The target is the DUF6970 domain-containing protein from Bacteroidota.

Target sequence: MRALVLLFLTSTLALTAASCEKIEVAGGTPKCIEKEIREFNQTSSCDDASVSEYWFQNKTVFTFEPGTCGADMATPVYDAKCNRLGSLGGIQGNTKINGEDFSNAEFVRVVWEK

Starting binder: WIIQQLRRELIQLRQQIMQIKMQLAQIKAAAKSGGSSSQERRERRQRKQELQKQLQQLKFEYRGVLRQLRRALQ

This is the structural model for those sequences.
């Protein structure tokens, strides 16, 4: 009976799919950023997505880097309180956050990679 | 021609990205072996951070070249 075999196989697959998805985020990362990272891990399409910490305009900021699978992908930038400051790249190839070129930002570390 | 130059640049950037990823994998493997001094751990951490910085810069450049290629094909 094909239907019984299919139901049996789908049941076993569902049990394996119930595993908790564990992500590794660098210690000291704000909890709200960690929550955004969990969502980004689920929603991002590239297998090389990552989140990095920078020092920019006298504060810690985080870039949500989409990876290398698309030409016009944007990189959202958040502060440590999870306020969205803007985005880099995209269709226009934007390079500025709060009126300043992000090339002035100091790289600190990668806090998460997919 | 410009399209061919952009495609060659993407290949070169992909090769550089792969080289950095291999070096990061070597650092990860060395950390697993254990027996490292505190100075050796600090040096590995600093090298890892520098390689990660270079990787993010290369990925940003790669997306820029992809954008140029998309525009050239339109």
């Amino acid at each position: 009976m094909r239907a019984l075999v299919l139901l049996f196989l789908t049941s076993t697959l569902a049990l394996t799919a119930a595993s908790c998805e564990k992500i590794e985020v660098a210690g000291g990362t704000p909890k709200c950023i960690e929550k955004e990272i969990r969502e980004f891990n689920q929603t991002s399409s590239c297998d090389d997505a990552s989140v990095s910490e920078y020092w920019f305009q006298n504060k810690t900021v985080f870039t949500f880097e989409p990876g290398t699978c698309g030409a016009d992908m944007a990189t959202p930038v958040y502060d440590a309180k999870c306020n969205r400051l803007g985005s880099l790249g995209g269709i226009q190839g934007n390079t500025k956050i709060n009126g300043e070129d992000f090339s002035n930002a100091e790289f600190v570390r990668v806090v998460w990679e997919k | 021609w410009i399209i061919q130059q952009l495609r060659r640049e993407l290949i070169q950037l992909r090769q550089q990205i792969m080289q950095i990823k291999m070096q990061l994998a070597q650092i990860k493997a060395a950390a697993k072996s254990g027996g490292s001094s505190s100075q050796e751990r600090r040096e590995r951490r600093q090298r890892k951070q520098e390689l990660q910085k270079q990787l993010q810069q290369l990925k940003f450049e790669y997306r820029g070249v992809l954008r140029q290629l998309r525009r050239a094909l339109q």

Every structure and every effect on binding described here is computed, the effects coming from a structure prediction model's scoring of the interface; none is measured.

## Design 1: p.Tyr62Thr and p.Leu66Tyr

The template, meaning the best design so far, is here the starting binder. Both mutations lie on its second helix. Tyr62 packs against the target's Thr68, and Leu66 against the target's Ala71.

Variant p.Tyr62Thr, p.Leu66Tyr: predicted affinity, large loss. The template stays as it is. The model does not settle on a reliable placement for either new side chain, so no new contacts can be described. Thr62 is smaller than the ring it replaces and Tyr66 is bulkier than leucine; either change may disturb the packing, and the pair cannot be separated.

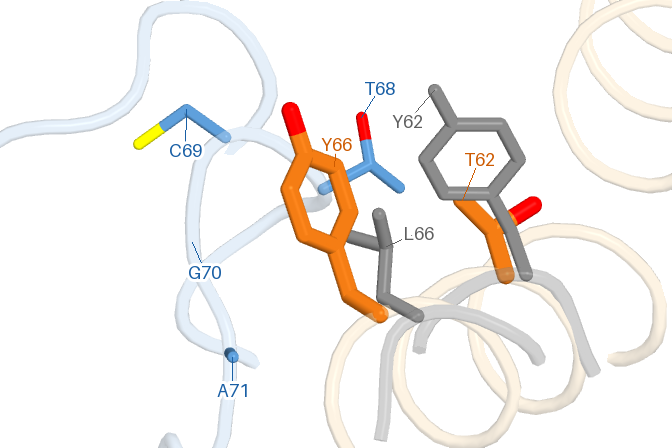
Close-up of p.Tyr62Thr and p.Leu66Tyr, with the old side chains in gray, the new ones in orange and target residues Thr68, Cys69, Gly70 and Ala71 in blue. Only one of the repeated predictions is pictured each time, with dashes for its possible hydrogen bonds; the text goes by what most predictions agree on, which may be fewer bonds.

## Design 2: p.Gln56Leu

Gln56, also on helix 2, hydrogen-bonds to the target's Ser50 and packs against the target's Glu65.

With p.Gln56Leu in place, the target is predicted to be engaged better than by the template, and the mutation is carried forward. Leu56 gives up the hydrogen bond to Ser50, keeps its packing on Glu65 and adds the target's Phe107. Nearby, the binder's Phe60 now packs on the target's Leu88, and the binder's Arg63 forms a salt bridge with Glu65. A likely reason is that a nonpolar side chain suits the aromatic Phe107 better than a polar one does.

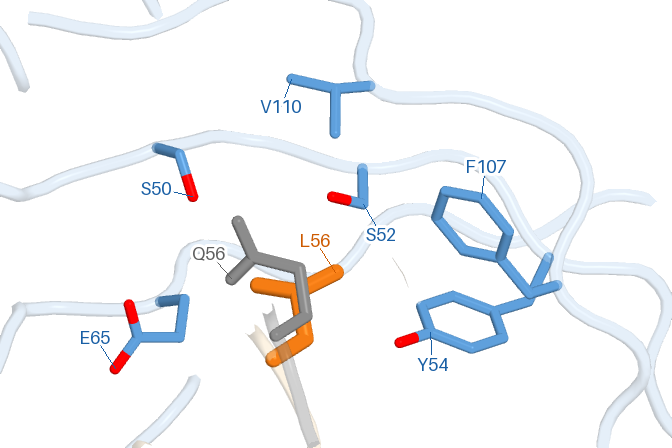
Close-up of p.Gln56Leu, with target residues Ser50, Ser52, Tyr54, Glu65, Phe107 and Val110.

## Design 3: p.Arg14Asp and p.Phe60Tyr

Arg14 sits on helix 1 and hydrogen-bonds to the target's Thr68. Phe60, on helix 2, packs against the target's Leu88 and Gly89.

It is p.Arg14Asp with p.Phe60Tyr that is being evaluated, and the resulting binder is predicted to be a looser binder of the target than the template, which is retained. Asp14 holds no lasting contact with the target, and Tyr60 leaves Leu88 and Gly89 for a slight touch on the target's Thr95. Asp14 is shorter than arginine and opposite in charge, which may explain the lost hydrogen bond, but the share of each mutation in the result is unknown.

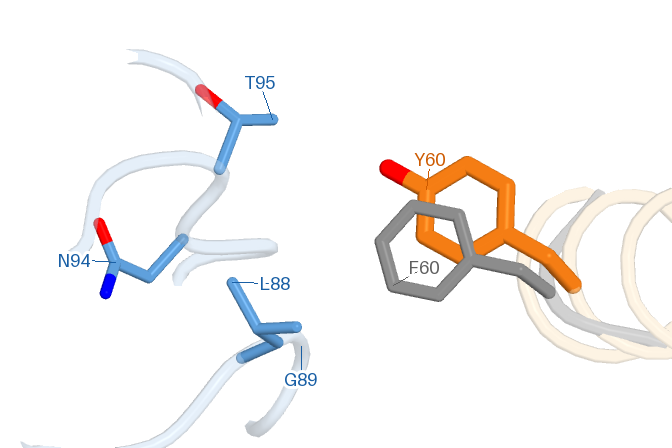
Close-up of p.Phe60Tyr, with target residues Leu88, Gly89, Asn94 and Thr95.

## Design 4: p.Arg67Met

Arg67, on helix 2, makes only light contact with a stretch of the target: Ala71, Asp72, Gly90, Ile91, Gln92 and Gly93.

Should the binder carry p.Arg67Met, its affinity for the target is predicted to fall. The template keeps Arg67. Met67 packs more firmly on the target's Ala71, Asp72 and Ile91, while the binder's neighboring Arg70 no longer packs on Asp72. These contacts do not clearly explain the loss.

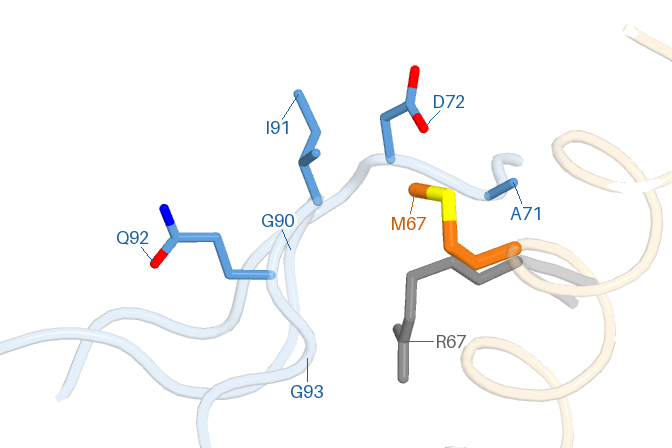
Close-up of p.Arg67Met, with target residues Ala71, Asp72, Gly90, Ile91, Gln92 and Gly93.

## Design 5: p.Phe60Trp and p.Arg70Lys

Both positions are on helix 2. Phe60 packs on the target's Leu88 and Gly89. Arg70 packs on the target's Asp72 and forms a salt bridge with it.

Variant p.Phe60Trp, p.Arg70Lys on the binder; predicted affinity increased relative to the template. Both mutations are carried forward. Trp60 keeps Leu88 and Gly89 and reaches the target's Thr75 as well. Lys70 keeps the packing and the salt bridge with Asp72 and adds packing on the target's Ala71. The larger aromatic surface of tryptophan probably helps, and lysine preserves the positive charge facing Asp72, but the gain belongs to the pair.

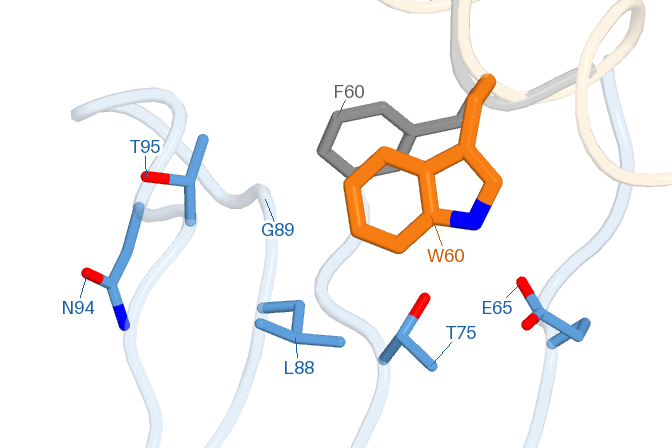
Close-up of p.Phe60Trp, with target residues Glu65, Thr75, Leu88, Gly89, Asn94 and Thr95.

## Design 6: p.Trp1Gly and p.Tyr62Phe

Trp1 lies in the loop at the start of the chain and has no lasting contact with the target. Tyr62, on helix 2, packs on the target's Thr68.

With p.Trp1Gly and p.Tyr62Phe, the binder is expected to bind more tightly, and both mutations join the template. Gly1 still makes no lasting contact, and Phe62 packs on Thr68 as tyrosine did. The binder's Arg14 now hydrogen-bonds to Thr68. The contacts do not show which mutation brings the gain.

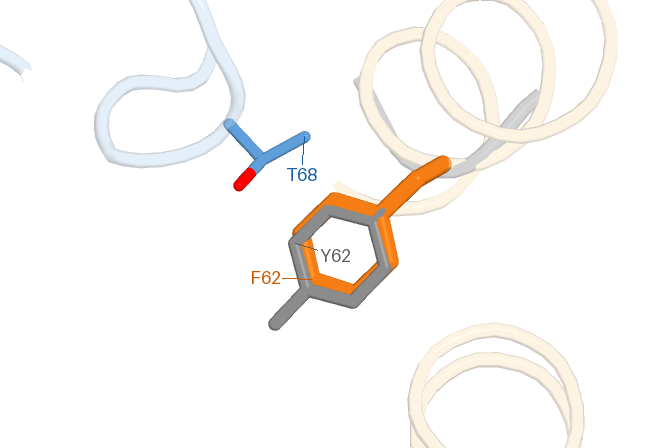
Close-up of p.Tyr62Phe, with target residue Thr68.

## Design 7: p.Arg14Leu and p.Gln52Leu

Arg14, on helix 1, hydrogen-bonds to the target's Thr68. Gln52, on helix 2, packs on the target's Phe107 and Val110.

Variant p.Arg14Leu, p.Gln52Leu: predicted affinity, loss. The template is unchanged. Leu14 has no lasting contact with the target. Leu52 keeps Val110 but exchanges Phe107 for the target's Glu113. The binder's Gln49 gains packing on the target's Arg109 and a hydrogen bond to the backbone of Val110, while the binder's Lys70 stops packing on the target's Asp72. A leucine side chain cannot hydrogen-bond to Thr68, which may account for part of the loss.

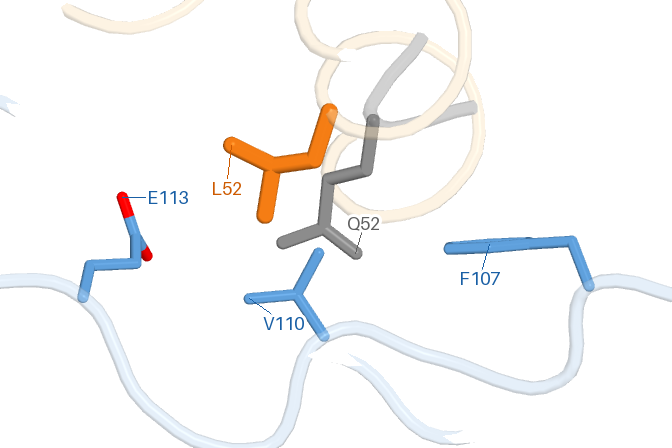
Close-up of p.Gln52Leu, with target residues Phe107, Val110 and Glu113.

## Design 8: p.Leu56Ile and p.Arg67Gly

On helix 2, Leu56 packs on the target's Glu65 and Phe107. Arg67 lightly touches the target's Ala71, Asp72, Gly90, Ile91 and Gly93.

With p.Leu56Ile and p.Arg67Gly in place, the target is predicted to be engaged about as well as by the template, which is kept. Ile56 still packs on Phe107 but not on Glu65, and Gly67 touches only Ala71 and Asp72, lightly. The binder's Arg63 gains a salt bridge with Glu65, and its Lys70 loses its packing on Asp72. Isoleucine is nonpolar like leucine, which probably preserves the fit to Phe107.

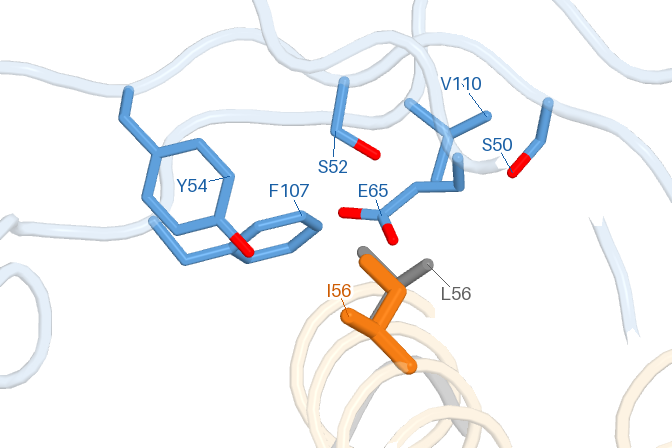
Close-up of p.Leu56Ile, with target residues Ser50, Ser52, Tyr54, Glu65, Phe107 and Val110.

## Design 9: p.Arg71Ile

Arg71, toward the end of helix 2, makes a slight contact with the target's Ile91.

It is p.Arg71Ile that is being evaluated, and the resulting binder is predicted to be a looser binder of the target than the template, which keeps Arg71. Ile71 has no lasting contact with the target. Isoleucine is shorter than arginine and uncharged, which may explain the lost touch, though so slight a contact hardly accounts for the result.

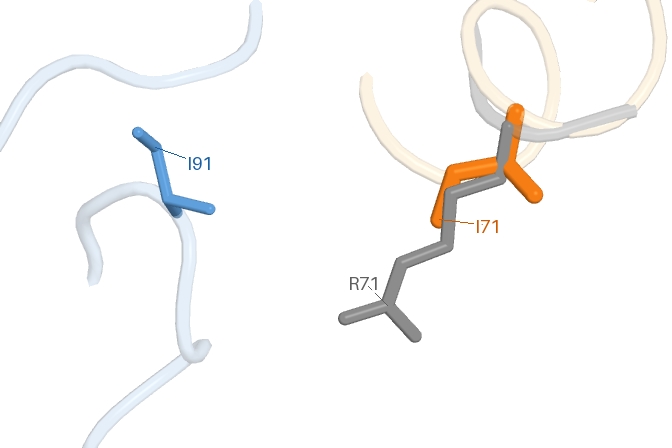
Close-up of p.Arg71Ile, with target residue Ile91.

## Design 10: p.Phe62Tyr

Phe62, on helix 2, packs on the target's Thr68. This mutation restores the tyrosine of the starting binder, now within the current template.

Should the binder carry p.Phe62Tyr, its affinity for the target is predicted to hold roughly steady, and the template keeps Phe62. Tyr62 packs on Thr68 just as phenylalanine does, although the binder's Lys70 loses its packing on the target's Asp72. The shared aromatic ring probably matters more here than the hydroxyl group.

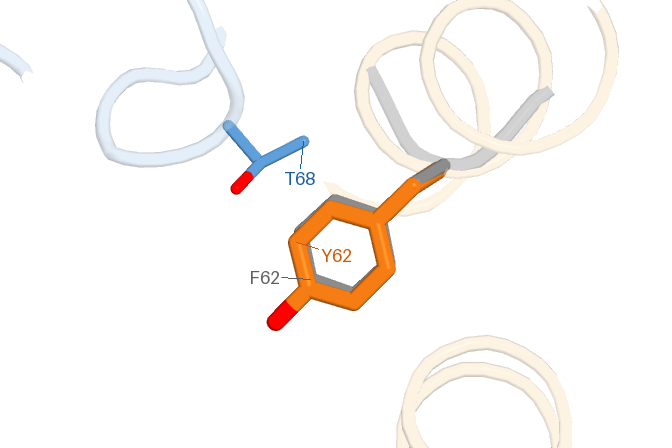
Close-up of p.Phe62Tyr, with target residue Thr68.

## Design 11: p.Lys53Glu and p.Leu66Gly

Both positions are on helix 2. Lys53 packs on the target's Phe107, and Leu66 on the target's Gly70 and Ala71.

Variant p.Lys53Glu, p.Leu66Gly on the binder; predicted affinity decreased relative to the template, which stands. Glu53 still packs on Phe107, whereas Gly66 retains only a faint contact with Ala71, and the binder's Lys70 no longer packs on Ala71. Glycine has no side chain with which to replace leucine's packing, a plausible cause, though the charge reversal at position 53 may also contribute.

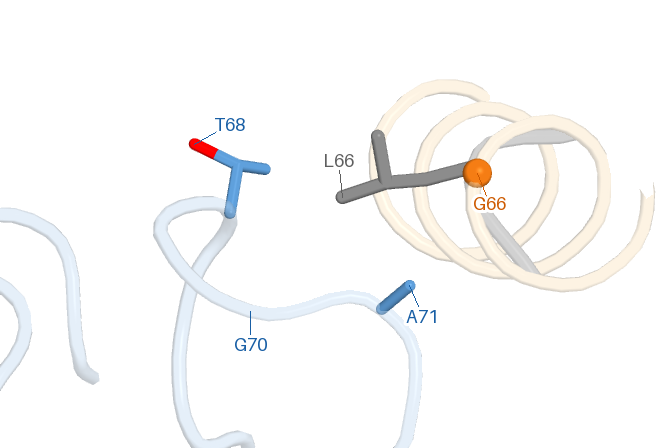
Close-up of p.Leu66Gly, with target residues Thr68, Gly70 and Ala71.

## Design 12: p.Gln52Phe

Gln52, on helix 2, packs on the target's Phe107 and Val110.

With p.Gln52Phe, the binder is expected to bind less tightly, and the template retains Gln52. Phe52 keeps Val110 but moves from Phe107 to the target's Glu113, as Leu52 does in Design 7. The binder's Gln49 gains packing on the target's Arg109. A nonpolar side chain is a poor partner for the charged Glu113, which may be why this exchange does not pay.

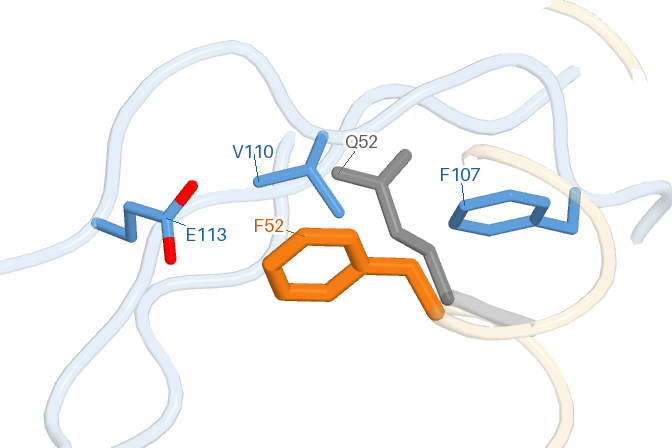
Close-up of p.Gln52Phe, with target residues Phe107, Val110 and Glu113.

## Design 13: p.Lys53Val and p.Arg67Gln

On helix 2, Lys53 packs on the target's Phe107, and Arg67 lightly touches the target's Ala71, Asp72, Gly90, Ile91 and Gly93.

Variant p.Lys53Val, p.Arg67Gln: predicted affinity, large loss. Neither mutation is kept. The model gives no trustworthy position for Val53 or Gln67, so the contacts cannot explain the result. Both mutations remove a positive charge, but their effects cannot be told apart.

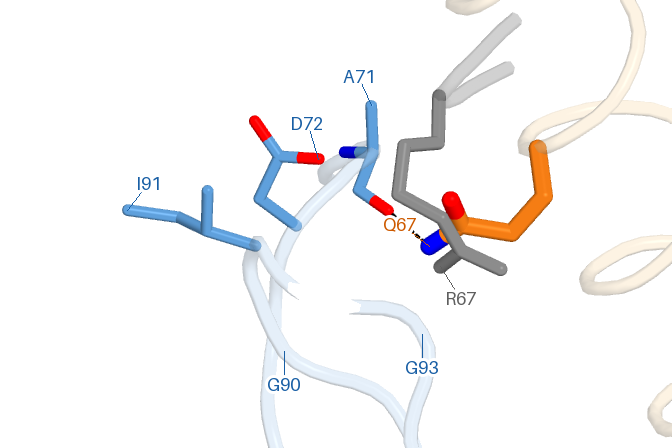
Close-up of p.Arg67Gln, with target residues Ala71, Asp72, Gly90, Ile91 and Gly93.

## Design 14: p.Lys21Ile and p.Arg67Gln

Lys21, on helix 1, lightly touches the target's Asp48. Arg67, on helix 2, has the same light contacts as before.

With p.Lys21Ile and p.Arg67Gln in place, the target is predicted to be engaged far worse than by the template, which is unchanged. Ile21 has no lasting contact with the target. Gln67 hydrogen-bonds to the backbone of the target's Gly90 and Ile91, and the binder's Trp60 gains a hydrogen bond to the target's Glu65. Losing a positive charge near the acidic Asp48 may hurt, but the contacts do not explain so large a drop.

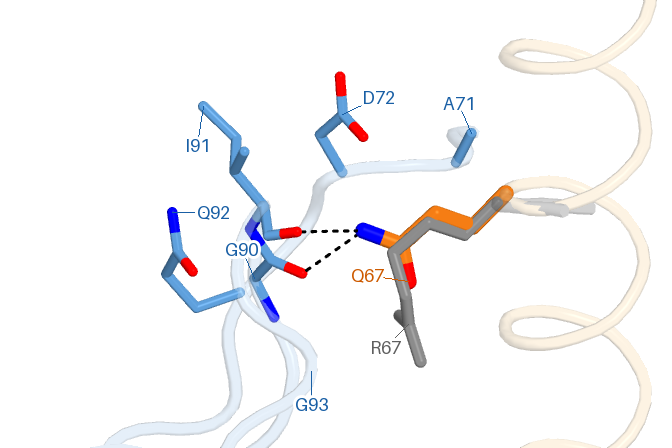
Close-up of p.Arg67Gln, with target residues Ala71, Asp72, Gly90, Ile91, Gln92 and Gly93.

## Design 15: p.Arg63Tyr

Arg63, on helix 2, packs on the target's Pro66 and hydrogen-bonds to the backbone of the target's Gly67.

It is p.Arg63Tyr that is being evaluated, and the resulting binder is predicted to be a far looser binder of the target than the template, which keeps Arg63. No dependable position is predicted for Tyr63, so its contacts remain unknown. Tyrosine lacks arginine's positive charge and flexible length, a likely reason for the loss.

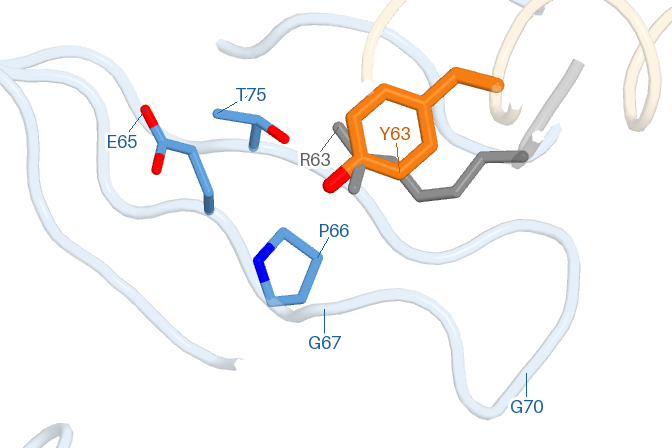
Close-up of p.Arg63Tyr, with target residues Glu65, Pro66, Gly67, Gly70 and Thr75.

## Design 16: p.Lys21Arg and p.Arg67Lys

Lys21, on helix 1, lightly touches the target's Asp48, and Arg67, on helix 2, lightly touches the target's Ala71, Asp72, Gly90, Ile91 and Gly93.

Should the binder carry p.Lys21Arg and p.Arg67Lys, its affinity for the target is predicted to fall. The template is retained. Arg21 still only grazes Asp48. Lys67 forms a salt bridge with Asp72 and hydrogen-bonds to the backbone of Gly90 and Ile91, yet the binder's Arg14 loses its hydrogen bond to the target's Thr68, and its Lys70 loses its packing on Asp72. Two lysines may now compete for the one acidic Asp72.

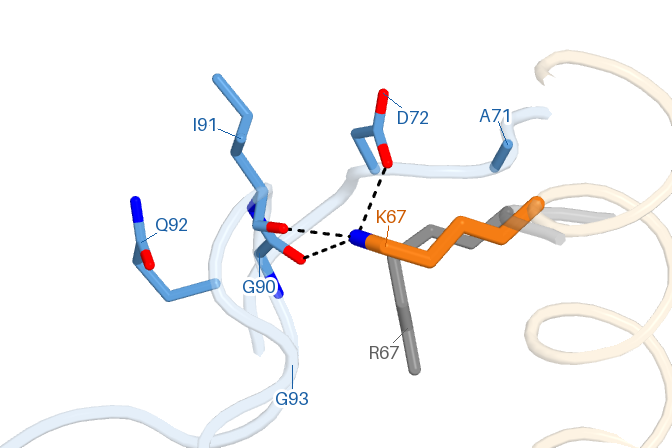
Close-up of p.Arg67Lys, with target residues Ala71, Asp72, Gly90, Ile91, Gln92 and Gly93.

## Final design

The best design is the template reached in Design 6. It carries p.Trp1Gly, p.Gln56Leu, p.Phe60Trp, p.Tyr62Phe and p.Arg70Lys, and is predicted to bind far more tightly than the starting binder.

Final binder: GIIQQLRRELIQLRQQIMQIKMQLAQIKAAAKSGGSSSQERRERRQRKQELQKQLLQLKWEFRGVLRQLKRALQ

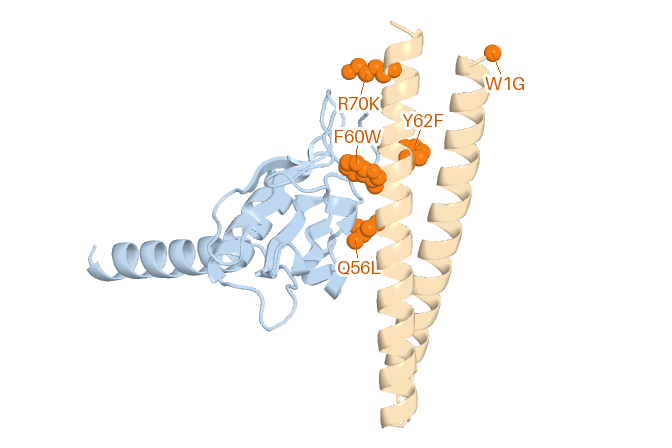
The whole final complex, with the target in pale blue, the binder in pale orange and the side chains that differ from the starting binder as orange spheres.

## What this target wants from a binder

The predictions favor one helix, helix 2, carrying most of the interface, with Arg14 on helix 1 assisting through Thr68 of the target. Position 56 favors a nonpolar side chain against the target's Phe107: leucine gains on its own, and isoleucine holds level alongside a second mutation. Position 60 appears to favor a broad aromatic against Leu88, and position 62 an aromatic ring, tyrosine or phenylalanine, over Thr68. Leu66 is best left alone, since both replacements, each tested with a partner, lose affinity.

Polar and positive side chains matter around this core. Gln52 outperforms phenylalanine, and leucine also fares worse in a pair. Arg63 is the clearest single requirement, and Arg71 is also worth keeping. A positive charge at position 70 suits the target's Asp72. Lys59, never varied, pairs with the target's Asp48 and is sensibly kept. Arg67 is harder to read: no replacement improves on it, although glycine is tolerated in one pair. The predictions advise against removing positive charge from this helix without good cause, and against judging a mutation by the number of contacts it gains.